Side-chain substitutions in a nanobody modelled against an ester cyclase

The target was an ester cyclase with this sequence: MSTIQEANKARIREFVQVVQNQQDVEACDRFFSPDFVNPDIEKVLATGKGETESFKDHVDGDKVLHRMLFRAFPDIRVSILDMAADGDKVWTMKRFQGTHLGPWMDVQPTGRSMCFEVVDIMRLQDGMIMDHQMVSTFERMVEHLRA

The starting binder was a nanobody (VHH) with this sequence: DVQLVESGGGLVQAGGSLRVSCAASGRTSSVLDYGWFRQAPGKEREFVAAINGEDSSTYYADSVKGRFTISRDSAKNTVYLQMNSLKPEDTAVYYCAALVPRGFVFLDDKDDYNYWGQGTQVTVSS

Predicted structure:
């Protein structure tokens, strides 16, 4: 594994600690390129339930998403289960755990404690996150909260 | 695979205390979360408490908050439930359970737990 790949993995570990576990949403500016692209942001933030979240760019969209997550699950914690680097990409398997204490879009707080998994794929250039893809069990978990 | 054996049940007077234990054995390469459930005669098995295997965060059913404490001794691979201020309505078979936190799970949902012990009887006399 190259020195750049080790640095990229360390950068993602720092992002998880600062932005996600310490809930310092404004620190996204230190980790994401101004050119950051997450093509799923509009889809994730779109609401068919009468809510619309606005954002200026994809970095701001990611901040909005994190604020929504922290409002719904204020005690959320993220564990890194595994990481791999391939070229300029870092694949991170994460476990999110928390308690549903605030609203998530149309889903009112249930008080239930839960966890879900995410695999994040982030491409880095010069220590900055350039794009992001993910696969997650979050949507299926949310459907069980509605039931 | 993973085996769970409860102990420490018995008869206790209302207002009293009792500690039940769950010894876990078998293949333990995965980090597991643990829970206690209970089942009174004629009732569904219900959630009592859970403990996260990674950071030891604890979760409780409302009916036992402030009275029961779940804890873990990782060196002994044992989970405990300390039950204080016991009431006749706490009478039940208490089951230890463990889950592999994969996909998504709810810690209060018995159907998310992969491994179960045989249970230990706790009887609270009035």
């Amino acid at each position: 594994m190259s020195t750049i790949q080790e640095a990229n993995k360390a950068r993602i570990r720092e992002f998880v600690q600062v932005v996600q576990n310490q809930q310092d949403v404004e620190a996204c500016d230190r980790f994401f390129s101004p050119d950051f692209v997450n093509p799923d942001i509009e889809k994730v933030l779109a609401t068919g339930k009468g809510e619309t979240e606005s954002f200026k760019d994809h970095v701001d969209g990611d901040k909005v998403l994190h604020r929504m997550l922290f409002r719904a699950f204020p005690d959320i914690r993220v564990s890194i289960l595994d990481m791999a680097a391939d070229g300029d990409k870092v694949w991170t398997m994460k476990r999110f755990q928390g308690t549903h204490l605030g609203p998530w879009m149309d889903v009112q707080p249930t008080g239930r404690s839960m966890c879900f998994e995410v695999v994040d794929i982030m491409r880095l250039q010069d220590g900055m996150i350039m794009d992001h893809q993910m696969v997650s069990t979050f949507e299926r978990m949310v459907e069980h909260l509605r039931a | 695979d993973v085996q769970l054996v409860e102990s420490g049940g018995g008869l206790v007077q209302a207002g009293g205390s009792l500690r039940v234990s769950c010894a876990a054995s078998g293949r333990t390469s995965s980090v597991l979360d643990y829970g206690w459930f209970r089942q009174a005669p004629g009732k569904e098995r219900e959630f009592v408490a859970a403990i996260n295997g990674e950071d030891s965060s604890t979760y409780y059913a409302d009916s036992v908050k402030g009275r029961f404490t779940i804890s873990r001794d990782s060196a002994k691979n044992t989970v405990y439930l300390q039950m204080n201020s016991l009431k006749p309505e706490d009478t039940a078979v208490y089951y230890c359970a463990a889950l592999v936190p994969r996909g998504f799970v709810f810690l209060d949902d018995k159907d998310d737990y992969n491994y179960w012990g045989q249970g230990t009887q706790v009887t609270v006399s009035s």

The structures and outcomes described here came from a structural model, so they are plausible predictions that no experiment has checked. Residues are numbered sequentially along each chain, without an antibody numbering scheme.

The site spanned strands and helices of the target. The nanobody's CDR3 loop lay along one strand, where binder Gly103, Val105 and Leu107 made backbone hydrogen bonds to target Glu117, Cys115 and Ser113, respectively. Between them, binder Phe104 and Phe106 reached toward a helical surface around target Met141 and His144. CDR1 and CDR2 faced a polar patch formed by target Arg77, Arg95 and Gln97. Each candidate was made from, and compared with, the best design so far, called the incumbent.

The first candidate carried V105A in CDR3, and it scored above the starting design. Valine had rested its side chain on target Cys115, whereas alanine kept only the backbone hydrogen bond. Elsewhere, binder Leu32 replaced Pro101 against target Arg95, and binder Asn52 stopped packing against target Gln97. The smaller side chain may have let the nanobody settle into a better position. Ala105 was carried forward.

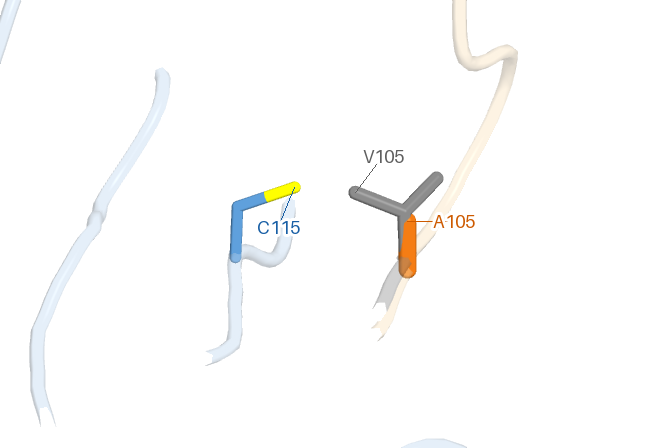
V105A beside target Cys115, with the old side chain in gray, the new one in orange and the target in blue. The close-ups each come from a single predicted structure, whose polar contacts are dashed; the discussion ignores those that don't recur across predictions.

With G103T, also in CDR3, predicted affinity fell sharply. The glycine backbone had formed hydrogen bonds with target Glu117 and Thr137, but the threonine variant could not be placed reliably on the target. Glycine takes little room and allows unusual backbone angles, so a branched side chain may have crowded or strained this close approach.

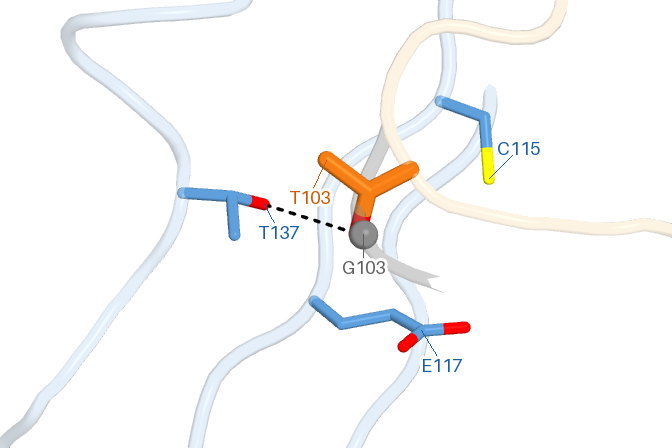
G103T with target Cys115, Glu117 and Thr137.

Next door, F104G scored far below the incumbent. The binder's phenylalanine had lain against target Phe116, Thr137, Arg140, Met141 and His144, and without it no convincing complex emerged. Glycine probably left that surface uncovered while also making the loop more flexible.

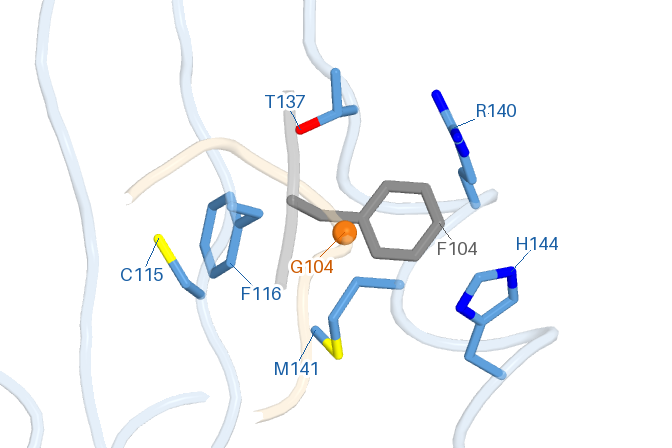
F104G among target Phe116, Thr137, Arg140, Met141 and His144.

A candidate combining G103H and F104I was greatly inferior by the score. Its binding mode was uncertain, so neither the hydrogen bonds of Gly103 nor the packing of Phe104 had a dependable counterpart. Histidine added bulk beside the target strand, and isoleucine replaced a flat ring with a shorter, branched shape. Either substitution, or both, could have been responsible.

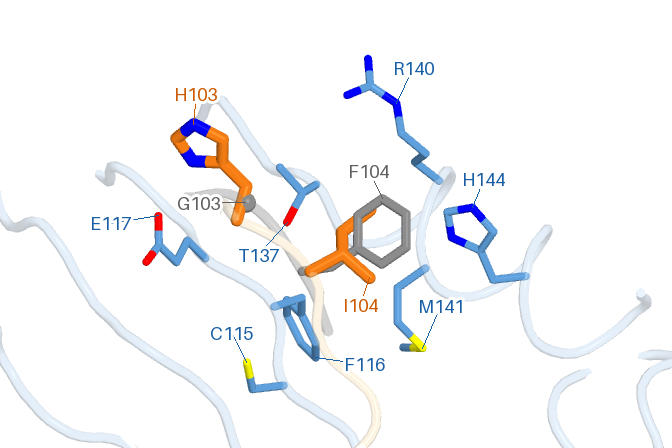
G103H and F104I with target residues including Phe116, Glu117, Thr137 and His144.

The CDR3 substitution F106S was expected to reduce affinity greatly. Phe106 had nestled among target Met114, Met141 and Leu145, with Arg112 and His144 alongside. The serine variant had no well-defined position on the target, presumably because a small polar group could not fill this largely hydrophobic space.

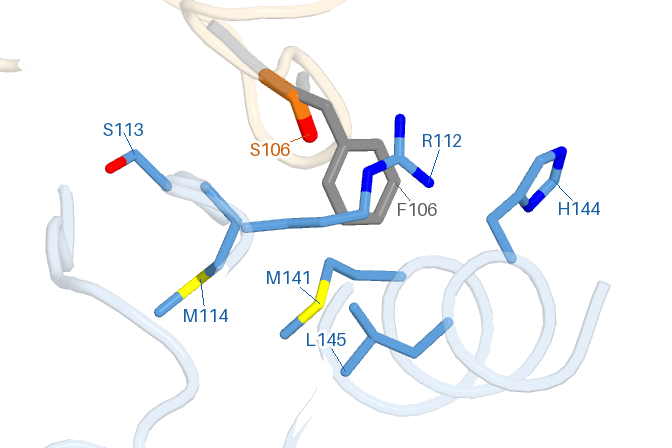
F106S laid onto the earlier design's pose, near target Arg112, Met114, Met141, His144 and Leu145.

In CDR2, G53T raised predicted affinity by a large margin. Neither glycine nor threonine made lasting contact with the target, and the new interactions appeared at other positions. Binder Glu54 gained a hydrogen bond to target Ser79 and a salt bridge to target Arg95, while binder Leu32 came to lie against target Cys115. Threonine restricts a backbone more than glycine does, so it may have held CDR2 in a shape that presented Glu54 to the polar patch. This candidate, carrying Thr53 and Ala105, became the incumbent.

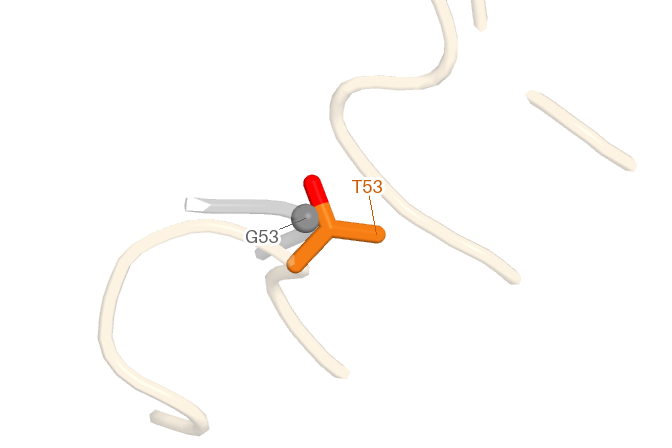
G53T, with no target residue close enough to be drawn.

The adjacent substitution N52D scored far below that design. Binder Asn52 had hydrogen-bonded to target Gln97, and the aspartate variant gave no trustworthy bound structure. The two side chains are nearly the same size, which pointed to chemistry as the cause. Aspartate lacks the amide's hydrogen-bond donor, and it added a negative charge to a loop that already held Glu54 and Asp55.

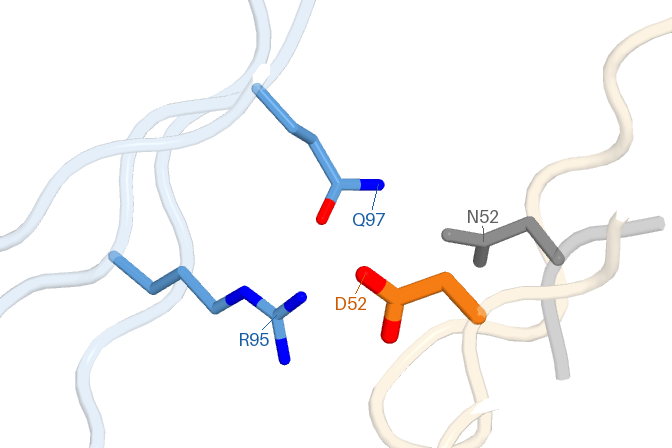
N52D with target Arg95 and Gln97.

When D55T was paired with the reversion A105V, predicted affinity fell. Binder Asp55 had formed a salt bridge with target Arg77, whereas neutral threonine only leaned against it. Valine restored side-chain contact with target Cys115, and binder Glu54 lost a hydrogen bond to target Gln97. This candidate alone could not show how much each substitution contributed.

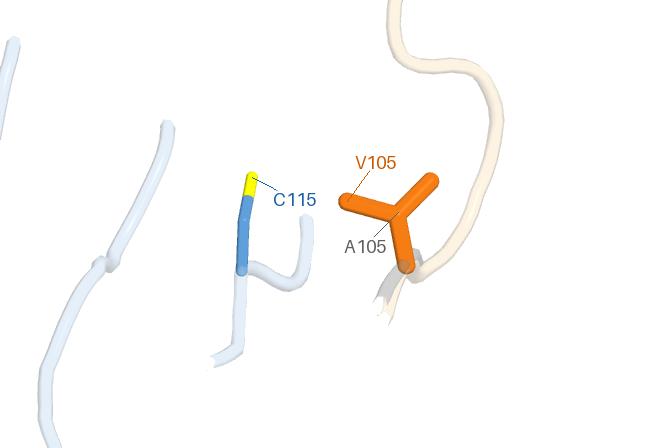
A105V, one of the paired substitutions, beside target Cys115.

Back in CDR3, F106K proved far inferior to the incumbent by the score. Where phenylalanine had fitted against the target's methionines and Leu145, lysine left the whole docking arrangement in doubt. Lysine has a long hydrocarbon stem, but it lacks the breadth of a ring, and its charged tip would probably be costly to bury here.

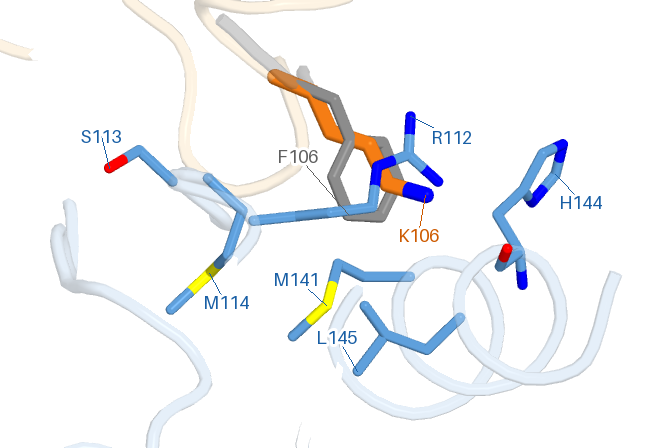
F106K superimposed on the earlier design's pose, with target Arg112, Met114, Met141, His144 and Leu145.

On its own, A105V was expected to reduce affinity substantially. Valine kept the backbone hydrogen bond to target Cys115 and added side-chain packing, but binder Pro101 lost its contact with that same residue. As the first candidate had suggested, valine's bulk may have kept neighbouring residues from seating well. The drop was larger than when D55T accompanied it, so that earlier loss could not simply be blamed on the missing salt bridge. Ala105 stayed.

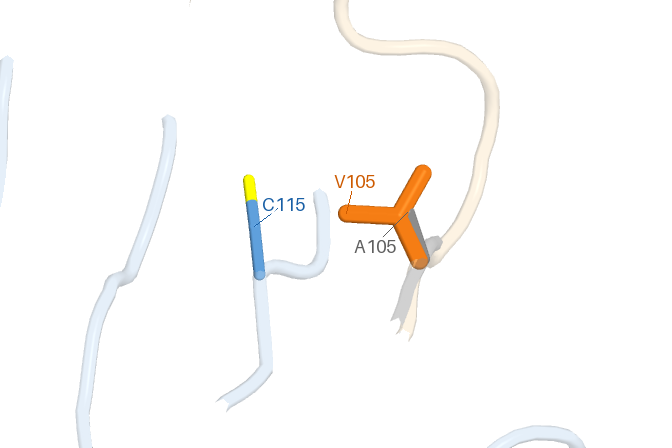
A105V alone, beside target Cys115.

The CDR1 substitution D33L left the score about where it was. Binder Asp33 had formed a salt bridge with target Arg95 in the starting design, but in the incumbent it only grazed target Gln97, and leucine found no regular partner. Binder Leu107 gained contact with target Met114 as binder Leu32 lost contact with target Cys115, changes that may have offset each other. The incumbent was retained.

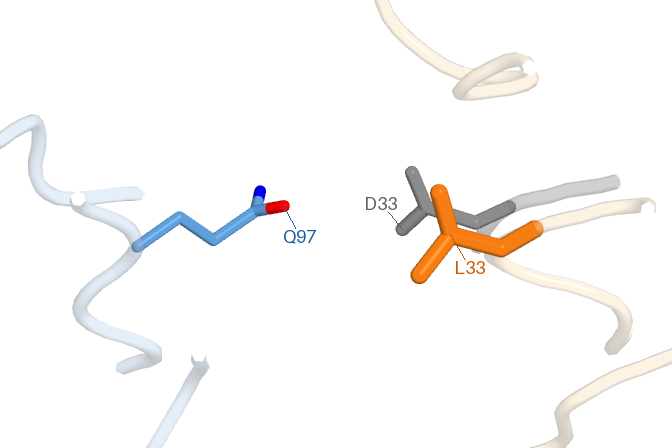
D33L near target Gln97.

D109Y, in CDR3, scored about level with the incumbent. Aspartate and tyrosine both made only glancing contact with target Arg112. The position seemed peripheral enough to tolerate a large change in size and charge, and the substitution was not kept.

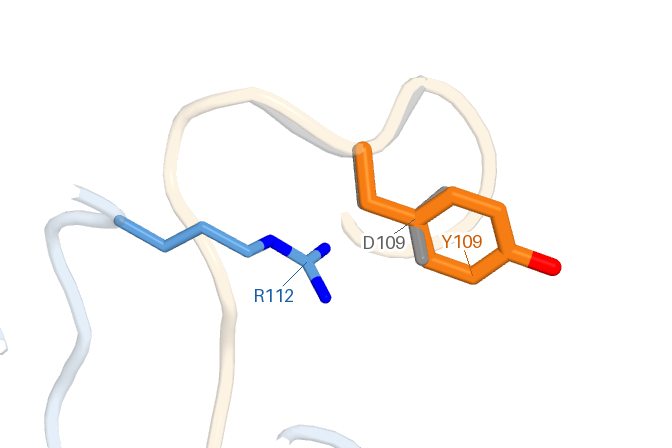
D109Y near target Arg112.

D33L then returned together with L107Y, and predicted affinity rose. Leu33 again made no sustained contact with the target. Binder Leu107 had touched target Ser113 and hydrogen-bonded to its backbone. Tyrosine preserved both interactions, spread across target Met114 and Cys115, and added a hydrogen bond to target Gln97. A ring tipped with a hydroxyl suits a place where a strand surface meets a polar patch. Because D33L alone had been neutral, the tyrosine probably supplied the gain, although it was never tested without Leu33. Both substitutions were carried forward.

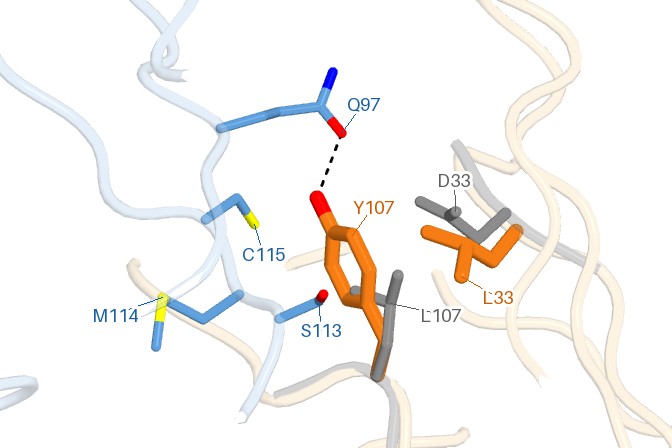
L107Y and D33L with target Gln97, Ser113, Met114 and Cys115.

Made on this new incumbent, G103V scored below it. Valine retained the backbone hydrogen bonds to target Glu117 and Thr137 and added packing against Thr137, so a branched side chain could be accommodated, at least in this design. However, binder Leu32 lost contact with target Gln97, and binder Glu54 lost its hydrogen bond to target Ser79. Making room for valine may have shifted the nanobody at the expense of the other loops.

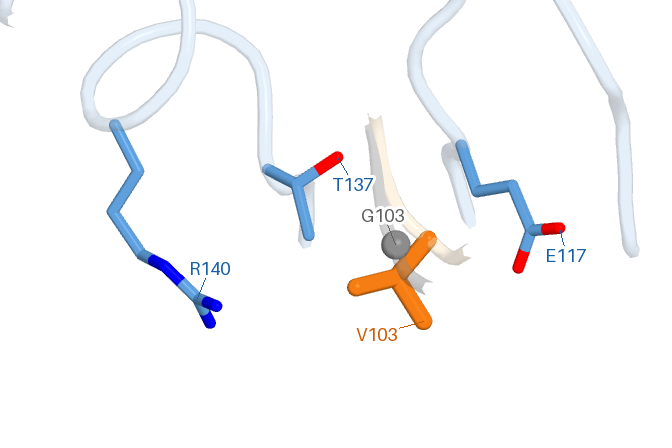
G103V with target Glu117, Thr137 and Arg140.

With F106Q, predicted affinity dropped steeply. The ring that had packed among target Met114, Met141 and Leu145 was gone, and the model could not settle on a bound arrangement. Glutamine is uncharged and longer than serine, so the problem shared by the replacements at this position appeared to be the loss of a large hydrophobic ring.

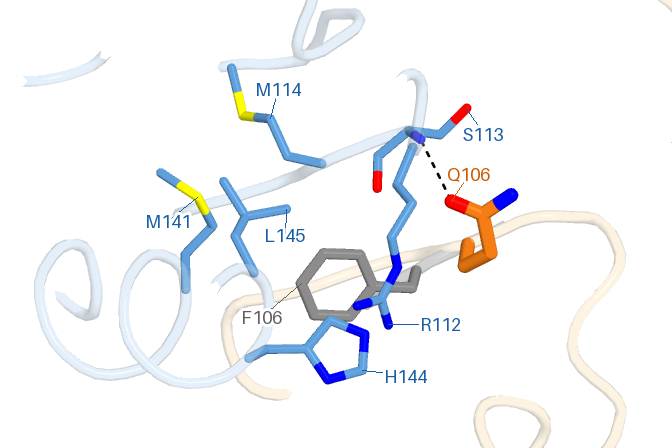
F106Q overlaid on the earlier design's pose, with target Arg112, Met114, Met141, His144 and Leu145.

The best design overall combined D33L, G53T, V105A and L107Y. It scored far above the starting nanobody, and its interface was predicted with confidence.

Its sequence was: DVQLVESGGGLVQAGGSLRVSCAASGRTSSVLLYGWFRQAPGKEREFVAAINTEDSSTYYADSVKGRFTISRDSAKNTVYLQMNSLKPEDTAVYYCAALVPRGFAFYDDKDDYNYWGQGTQVTVSS

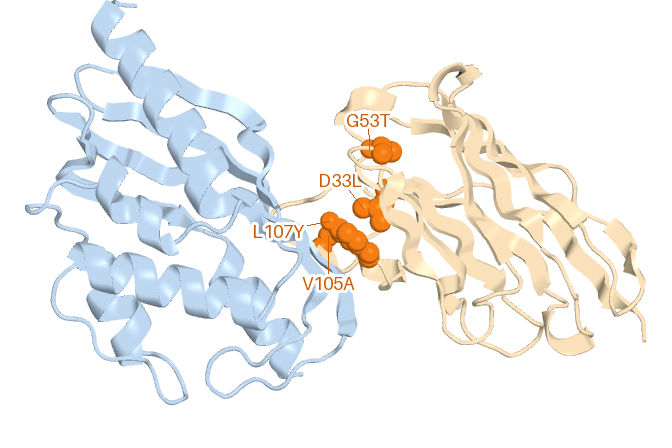
The whole final complex, with the target in pale blue, the binder in pale orange and the side chains that differ from the start as orange spheres.

Against this target, the predictions favored a CDR3 that paired its backbone with target Ser113, Cys115 and Glu117 and laid aromatic rings on the neighbouring helical surface. On the binder, that meant phenylalanine at 104 and 106, with small residues alongside: glycine at 103 and alanine at 105. Tyrosine at 107 appeared to extend the interface to target Gln97, while binder Asp108, which was never varied, paired with target Arg112.

At the polar patch, the favored binder kept the neutral amide of Asn52 and had threonine at 53, apparently to shape the loop. Its Glu54 and Asp55 met target Arg95 and Arg77, respectively, with further contacts from binder Leu32 and Tyr59. Binder positions 33 and 109 were indifferent to the single substitutions tried. The predictions argued against removing either phenylalanine ring, placing an acid at 52, or enlarging 103 or 105, where valine gained a local contact but others were lost.